# Fitting a nanobody to PilT

A glutamate projects from a loop just past one helix of the twitching motility protein PilT from Alphaproteobacteria. Together with nearby loops and a second helix, it forms the site for the nanobody studied here. Every structure and outcome below is computed, with binding judged from models of the complex rather than measured.

Target sequence: MTAPLLDTNILVYAFTDDPRSAVAQALLSEPFILSVQALNEFSNVARRKLGMSWMEIQLAVSDLSALAAAIVPIDKECNSLALDLAARYNFSVFDALMIASALQAGSAQCFSEDMQNGLMVDDRLVILNPFLDLER

Starting nanobody: QVQLQESGGGLVQPGGSLRLSCAASGFTSSIIGMRWYRQAPGEEREFVAFIRSDGSSTNYADSVKGRFTISRDNGKNTLYLQMNSLKPEDTAVYFCVAIRKGISLSWGQGTQVTVSS

This is the structural model for those sequences.
């Protein structure tokens, strides 16, 4: 079974003091896959909203990269798949890039807080919200 | 910080067994999980096995499932890798890694495992 792809917010929560941080850190301790786009988005959020220095961001990205089972690049093929997904499932472009990356990596699961929990994409990939139990 | 020291590597014949140890010291309460990785000459580092710090979850690379067992001792901060039915393809430097809260990694120095007839 291929490792799940983790969306950007999971990376962000792992580096904050938030009730979701423990769930995010547990997911990151087990095997996972990332799109390079998630690292880009994390770096932007970390700098602009979390106040992390560039040195702190470089270390965080280095550690995340070492833990990842794979990091999926974004090329024109990935972009084309993402736009097809956006049209078929009405995803935003950035959500579609995450899903395209997961499909290209052969993942059966994508963990995301913001996308529709339980949505099956192309009969191959289920989107799951790992934070639902914290609502109670 | 967390410091890690691997031991137990060596030369073994195909079909043989070894048990690797990784002793953790320092701020070990920050550890949320531990992994074994391996790296053969000229190759990229490969995930081998994972154990969550509370023991509730383990994971293995497909190439070692059924042959390798990751474990840790109760009350001692020591990680183990029991390697059975060893093959020449298992030859590598084996590293233990501690994953600390805030996703910060501590790496050991590595221990050599050589499987040859």

Residues are numbered sequentially along each chain, without an antibody numbering scheme. The glutamate is target E30, and the nanobody's CDR2 lies against it. CDR3 reaches across the target helices carrying Q25 and L67, while CDR1 touches both helices. Each trial modifies the reference, meaning the best design so far, and is compared with it.

## The CDR3 tip and the CDR2 edge

Trial 1 makes the substitution G102K in CDR3, where the glycine only grazes target A14, F15 and Q25. This is predicted to be a strongly affinity-enhancing change. The lysine forms a salt bridge with target D17, and the backbone of binder L105 gains a hydrogen bond to target D63. A long, positively charged side chain probably pays off by reaching an acid that glycine cannot. The variant becomes the reference.

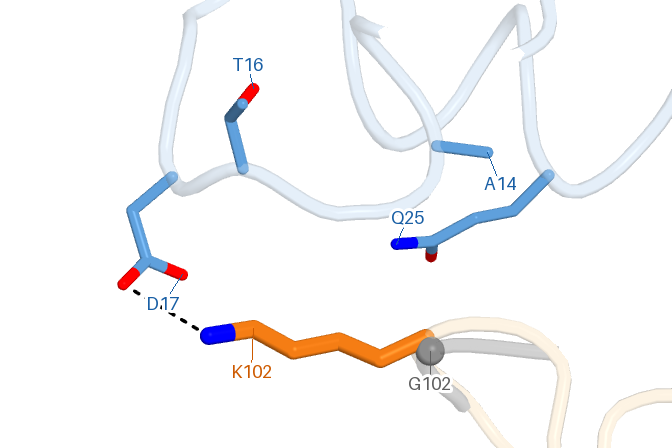
G102K beside target A14, T16, D17 and Q25, with the old side chain in gray, the new one in orange and the target's residues in blue. Only one of the repeated predictions is pictured each time, with dashes for its possible hydrogen bonds; the text follows the consensus of the predictions, so the two can differ.

Trial 2 introduces F50N in CDR2, replacing a ring that rests against target S29 and E30. Following this substitution, the complex is predicted to be more stable. The asparagine donates a hydrogen bond to the backbone of target S29, which suggests that this polar stretch suits a small amide better than a hydrophobic ring. F50N is carried forward.

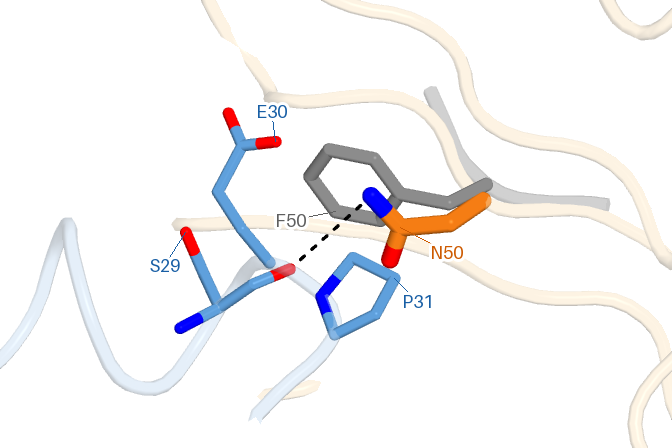
F50N with target S29, E30 and P31.

Trial 3 tests S57T in CDR2, where the serine hydrogen-bonds to target E30. In the model, the substitution seems to leave complex formation essentially unaffected. Threonine lies against E30 without the hydrogen bond, so a little packing may offset the lost polar contact. The reference keeps its serine.

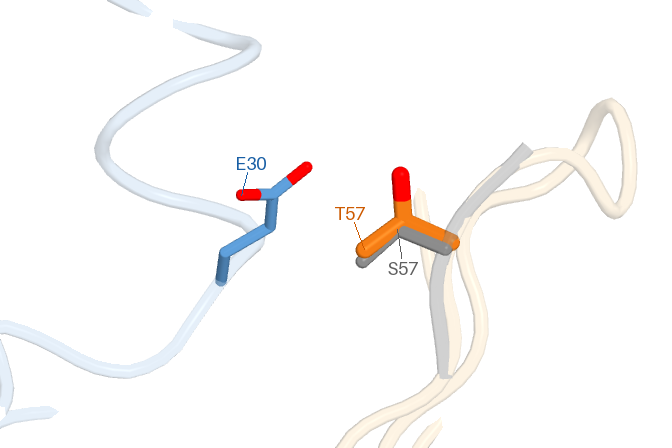
S57T next to target E30.

Trial 4 applies K102S to the CDR3 lysine that pairs with target D17. Predicted affinity worsens sharply. Like the original glycine, serine merely brushes target A14, F15 and Q25. It is short and uncharged, so the lost salt bridge is the likely cost. K102 stays.

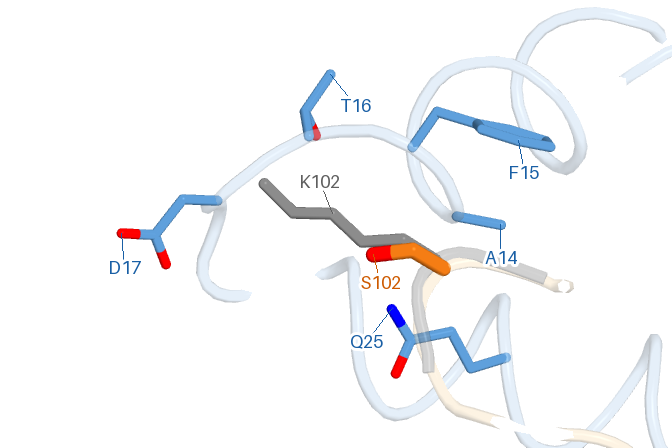
K102S with target A14, F15, T16, D17 and Q25.

## Around target L67

Trial 5 combines R35I, R52Y and K101Y, one in each CDR. Binder R35 lies against target L67 and hydrogen-bonds to its backbone, R52 packs and forms a salt bridge with target E30, and K101 makes only glancing contact with target Q25. When these substitutions go in, expected affinity falls steeply. No reliable binding arrangement emerges, so there are no new contacts to interpret. Both arginines' polar interactions are plausible losses, but the trial cannot apportion blame, and the variant is dropped.

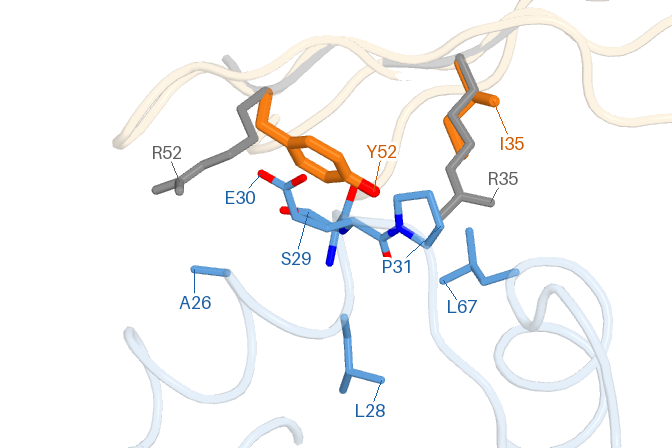
R52Y and R35I, laid onto the earlier design's pose, near target S29, E30, P31 and L67.

Trial 6 makes L105F in CDR3. The leucine packs against target D63 and L67, and its backbone hydrogen-bonds to D63. The change is predicted to be strongly affinity-reducing, and the model cannot place the nanobody with confidence. Phenylalanine is also hydrophobic, so shape may be the problem: a broad, flat ring need not fit where a branched chain does. The reference retains L105.

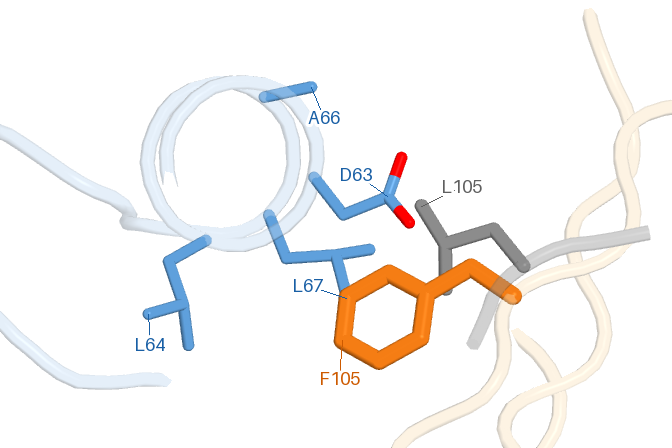
L105F with target D63, L64, A66 and L67.

Trial 7 tests I99T, at a CDR3 isoleucine that touches target S29 and L67. The modelled complex is much less stable, with no dependable pose. Threonine keeps isoleucine's branching but is smaller and carries a hydroxyl, so it probably covers the target's leucine poorly. I99 remains.

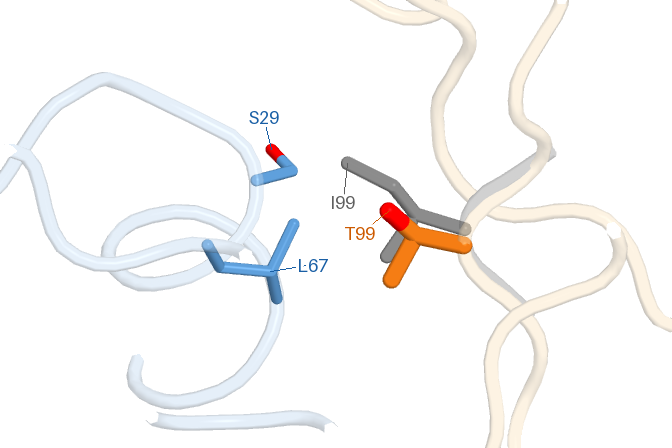
I99T, laid onto the earlier design's pose, beside target S29 and L67.

Trial 8 brings together R35K, K102R and L105K. In the reference, binder R35 and L105 both contact target L67, L105 also meets target D63, and K102 pairs with target D17. The combination is predicted to disfavor complex formation heavily, leaving the binding geometry unresolved. Two of the substitutions preserve charge, though not reach or hydrogen-bonding pattern, and the third puts a charge beside a hydrophobic residue. Any of them could be responsible, and none is kept.

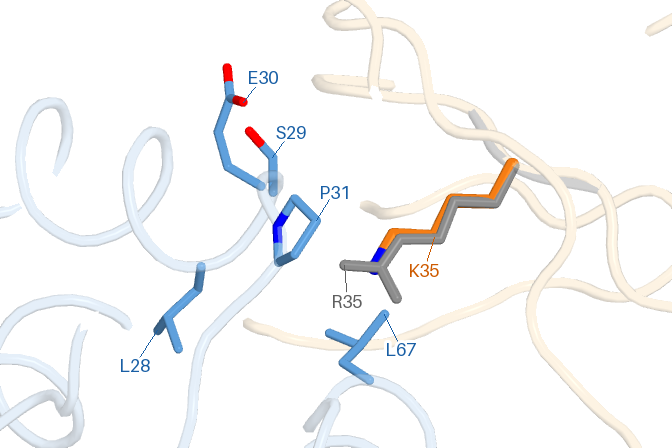
R35K, laid onto the earlier design's pose, with target L28, S29, E30, P31 and L67.

## The E30 loop and its neighbors

Trial 9 changes CDR2 with R52N, S57R and N59Y. In the reference, binder R52 lies along target E30 and forms a salt bridge with it, S57 and N59 each hydrogen-bond to it, and N59 also touches target P31. Predicted affinity improves. N52 now scarcely reaches E30, and R57 takes over the salt bridge. Y59 hydrogen-bonds to E30 while packing against both E30 and P31.

The glutamate thus keeps a positive partner and gains an aromatic neighbor, whose ring is well suited to lying against proline. That may explain the gain, but the credit belongs to the set. All three substitutions enter the reference.

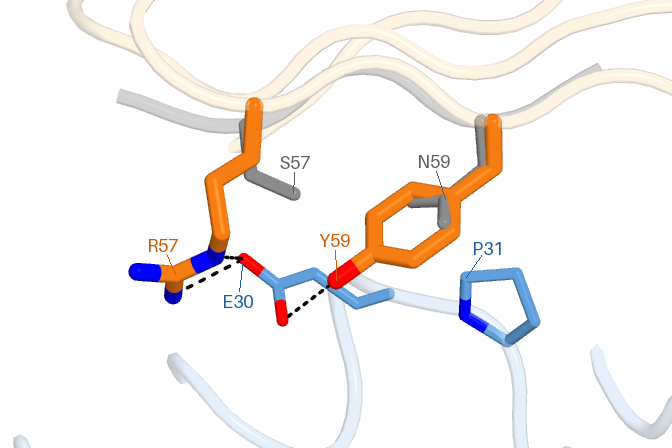
N59Y and S57R with target E30 and P31.

Trial 10 makes R35M alone, at the CDR1 arginine that packs on target L67 and bonds to its backbone. With methionine in place, predicted affinity drops a long way, and no trustworthy pose is found. Methionine is long and flexible but cannot donate a side-chain hydrogen bond, suggesting that packing alone is insufficient here. R35 stays.

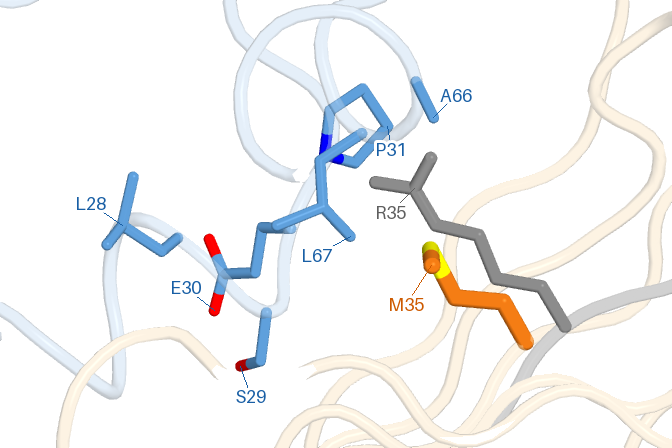
R35M among target L28, S29, E30, P31, A66 and L67.

Trial 11 applies N50K to the CDR2 asparagine bonded to the backbone of target S29. This is computed to be a strongly affinity-reducing change, and the nanobody's placement becomes uncertain. Although target E30 is close, an acid nearby does not guarantee a useful salt bridge. Both neutral residues tried here give a defined complex, so lysine's charge or reach may be ill suited to the spot. N50 is retained.

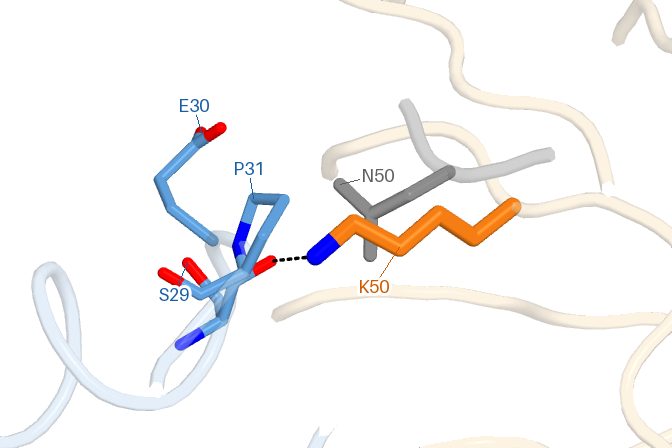
N50K with target S29, E30 and P31.

## Across the three CDRs

Trial 12 tests L105S, replacing the CDR3 leucine that lies against target D63 and L67 and bonds to D63 through its backbone. The complex is predicted to be far less stable. Serine hydrogen-bonds to D63, but the packing is gone.

Other contacts shift as well. Binder R35 and Y37 gain hydrogen bonds to the backbones of target E30 and L67, respectively, binder F47 meets target P31, and binder N50 loses its bond to target S29. These additions apparently cannot make up for the lost contacts, particularly the leucine's hydrophobic cover. The reference is unchanged.

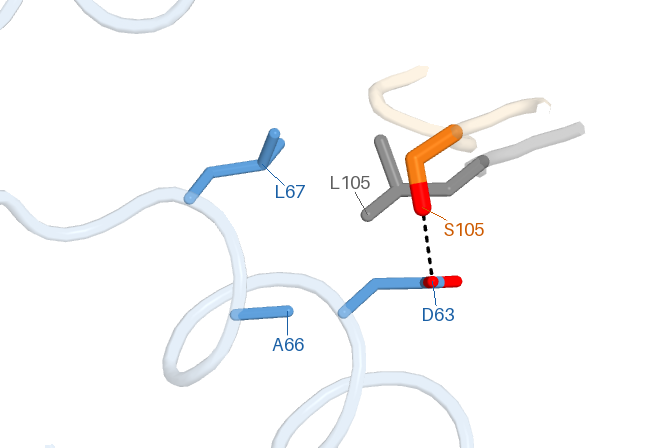
L105S with target D63, A66 and L67.

Trial 13 introduces N52W in CDR2, where the asparagine hardly touches target E30. In the model, this seems to disfavor complex formation markedly. Tryptophan packs against target A26, S29 and E30, while binder I32 loses contact with S29. The contacts do not clearly explain so large a penalty, although a rigid ring may crowd a space that accepts asparagine or flexible arginine. N52 stays.

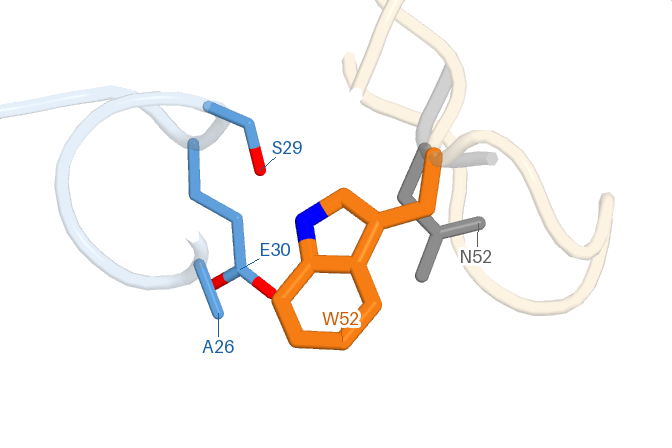
N52W against target A26, S29 and E30.

Trial 14 combines N50F, I99M and K102G. Binder N50 bonds to the backbone of target S29, I99 packs against target S29 and L67, and K102 pairs with target D17. Predicted affinity worsens greatly, and no convincing pose results. Two of the substitutions undo earlier gains, so the effect of methionine at position 99 cannot be separated out. The variant is set aside.

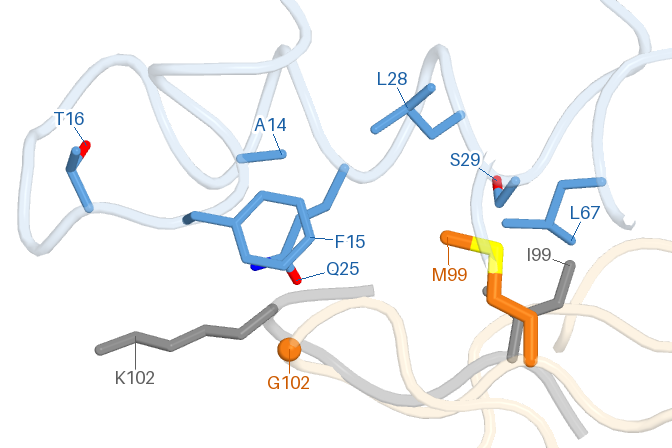
I99M and K102G with target A14, F15, T16, Q25, L28, S29 and L67.

Trial 15 restores three starting residues through N52R, R57S and K102G. In the reference, binder N52 is at the margin of target E30, while R57 and K102 form salt bridges with target E30 and D17, respectively. With these substitutions, expected affinity falls sharply. R52 resumes its packing and salt bridge with E30, S57 hydrogen-bonds to E30, and G102 only skims target A14, F15 and Q25. E30 still has a positive partner but D17 has none. Given trials 1 and 4, that is a likely contributor, though the CDR2 changes may matter too. The reference stands.

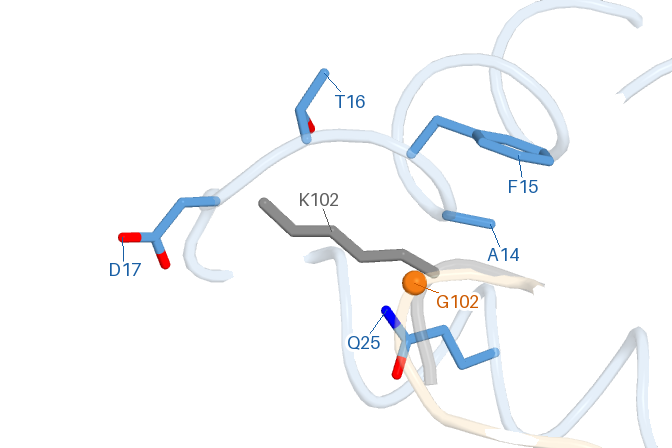
K102G with target A14, F15, T16, D17 and Q25.

Trial 16 makes R35F, at the CDR1 arginine that lies on target L67 and hydrogen-bonds to its backbone. The change is predicted to be strongly affinity-reducing, and the model settles on no credible arrangement. Like methionine, phenylalanine offers hydrophobic surface without a donor, again pointing to a need for arginine's polar end. It is not adopted.

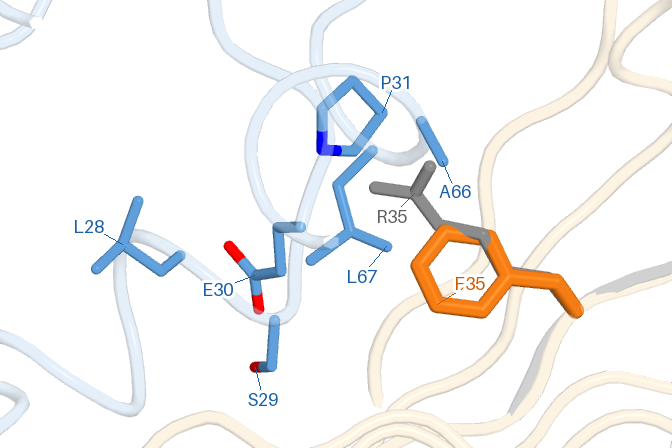
R35F, laid onto the earlier design's pose, with target L28, S29, E30, P31, A66 and L67.

## The whole interface

The best design overall comes from trial 9 and carries F50N, R52N, S57R, N59Y and G102K. Its interface is modelled with confidence, and it is predicted to bind far better than the starting nanobody.

Final nanobody: QVQLQESGGGLVQPGGSLRLSCAASGFTSSIIGMRWYRQAPGEEREFVANINSDGSRTYYADSVKGRFTISRDNGKNTLYLQMNSLKPEDTAVYFCVAIRKKISLSWGQGTQVTVSS

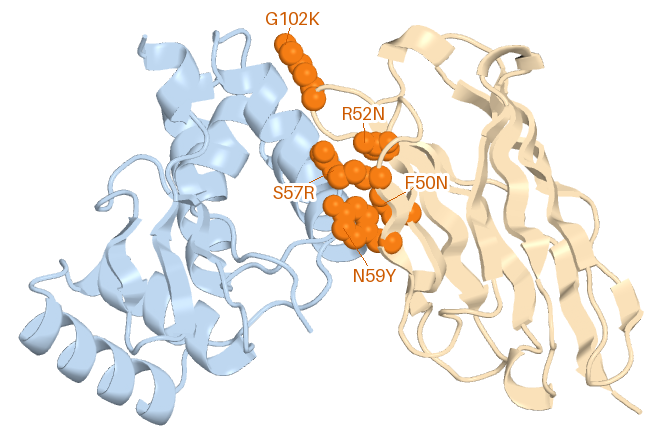
The whole final complex, with the target in pale blue, the binder in pale orange and the side chains that differ from the start as orange spheres.

The predictions favor a positive partner for each of two target acids. Binder K102 reaches D17 and gives the clearest single gain. Binder R57 meets E30, as part of a set with a small N52 and an aromatic Y59 that also covers target P31. Beside them, a neutral amide at binder position 50 suits the backbone of target S29.

Around target L67, the models favor aliphatic side chains at binder I99 and L105, along with R35, which both packs and donates a backbone hydrogen bond. Binder I32 and I103 rest on the target's Q25 helix, and framework Y37 bonds to the backbone of target A66, but these positions are untested.

The predictions argue against hydrophobic replacements for binder R35, small polar residues at 99 or 105, and bulky rings at 52 or 105. They also disfavor lysine at 50 and short, uncharged residues at 102. In these models, PilT favors charges placed to reach its acids and closely fitting aliphatic cover for its leucine.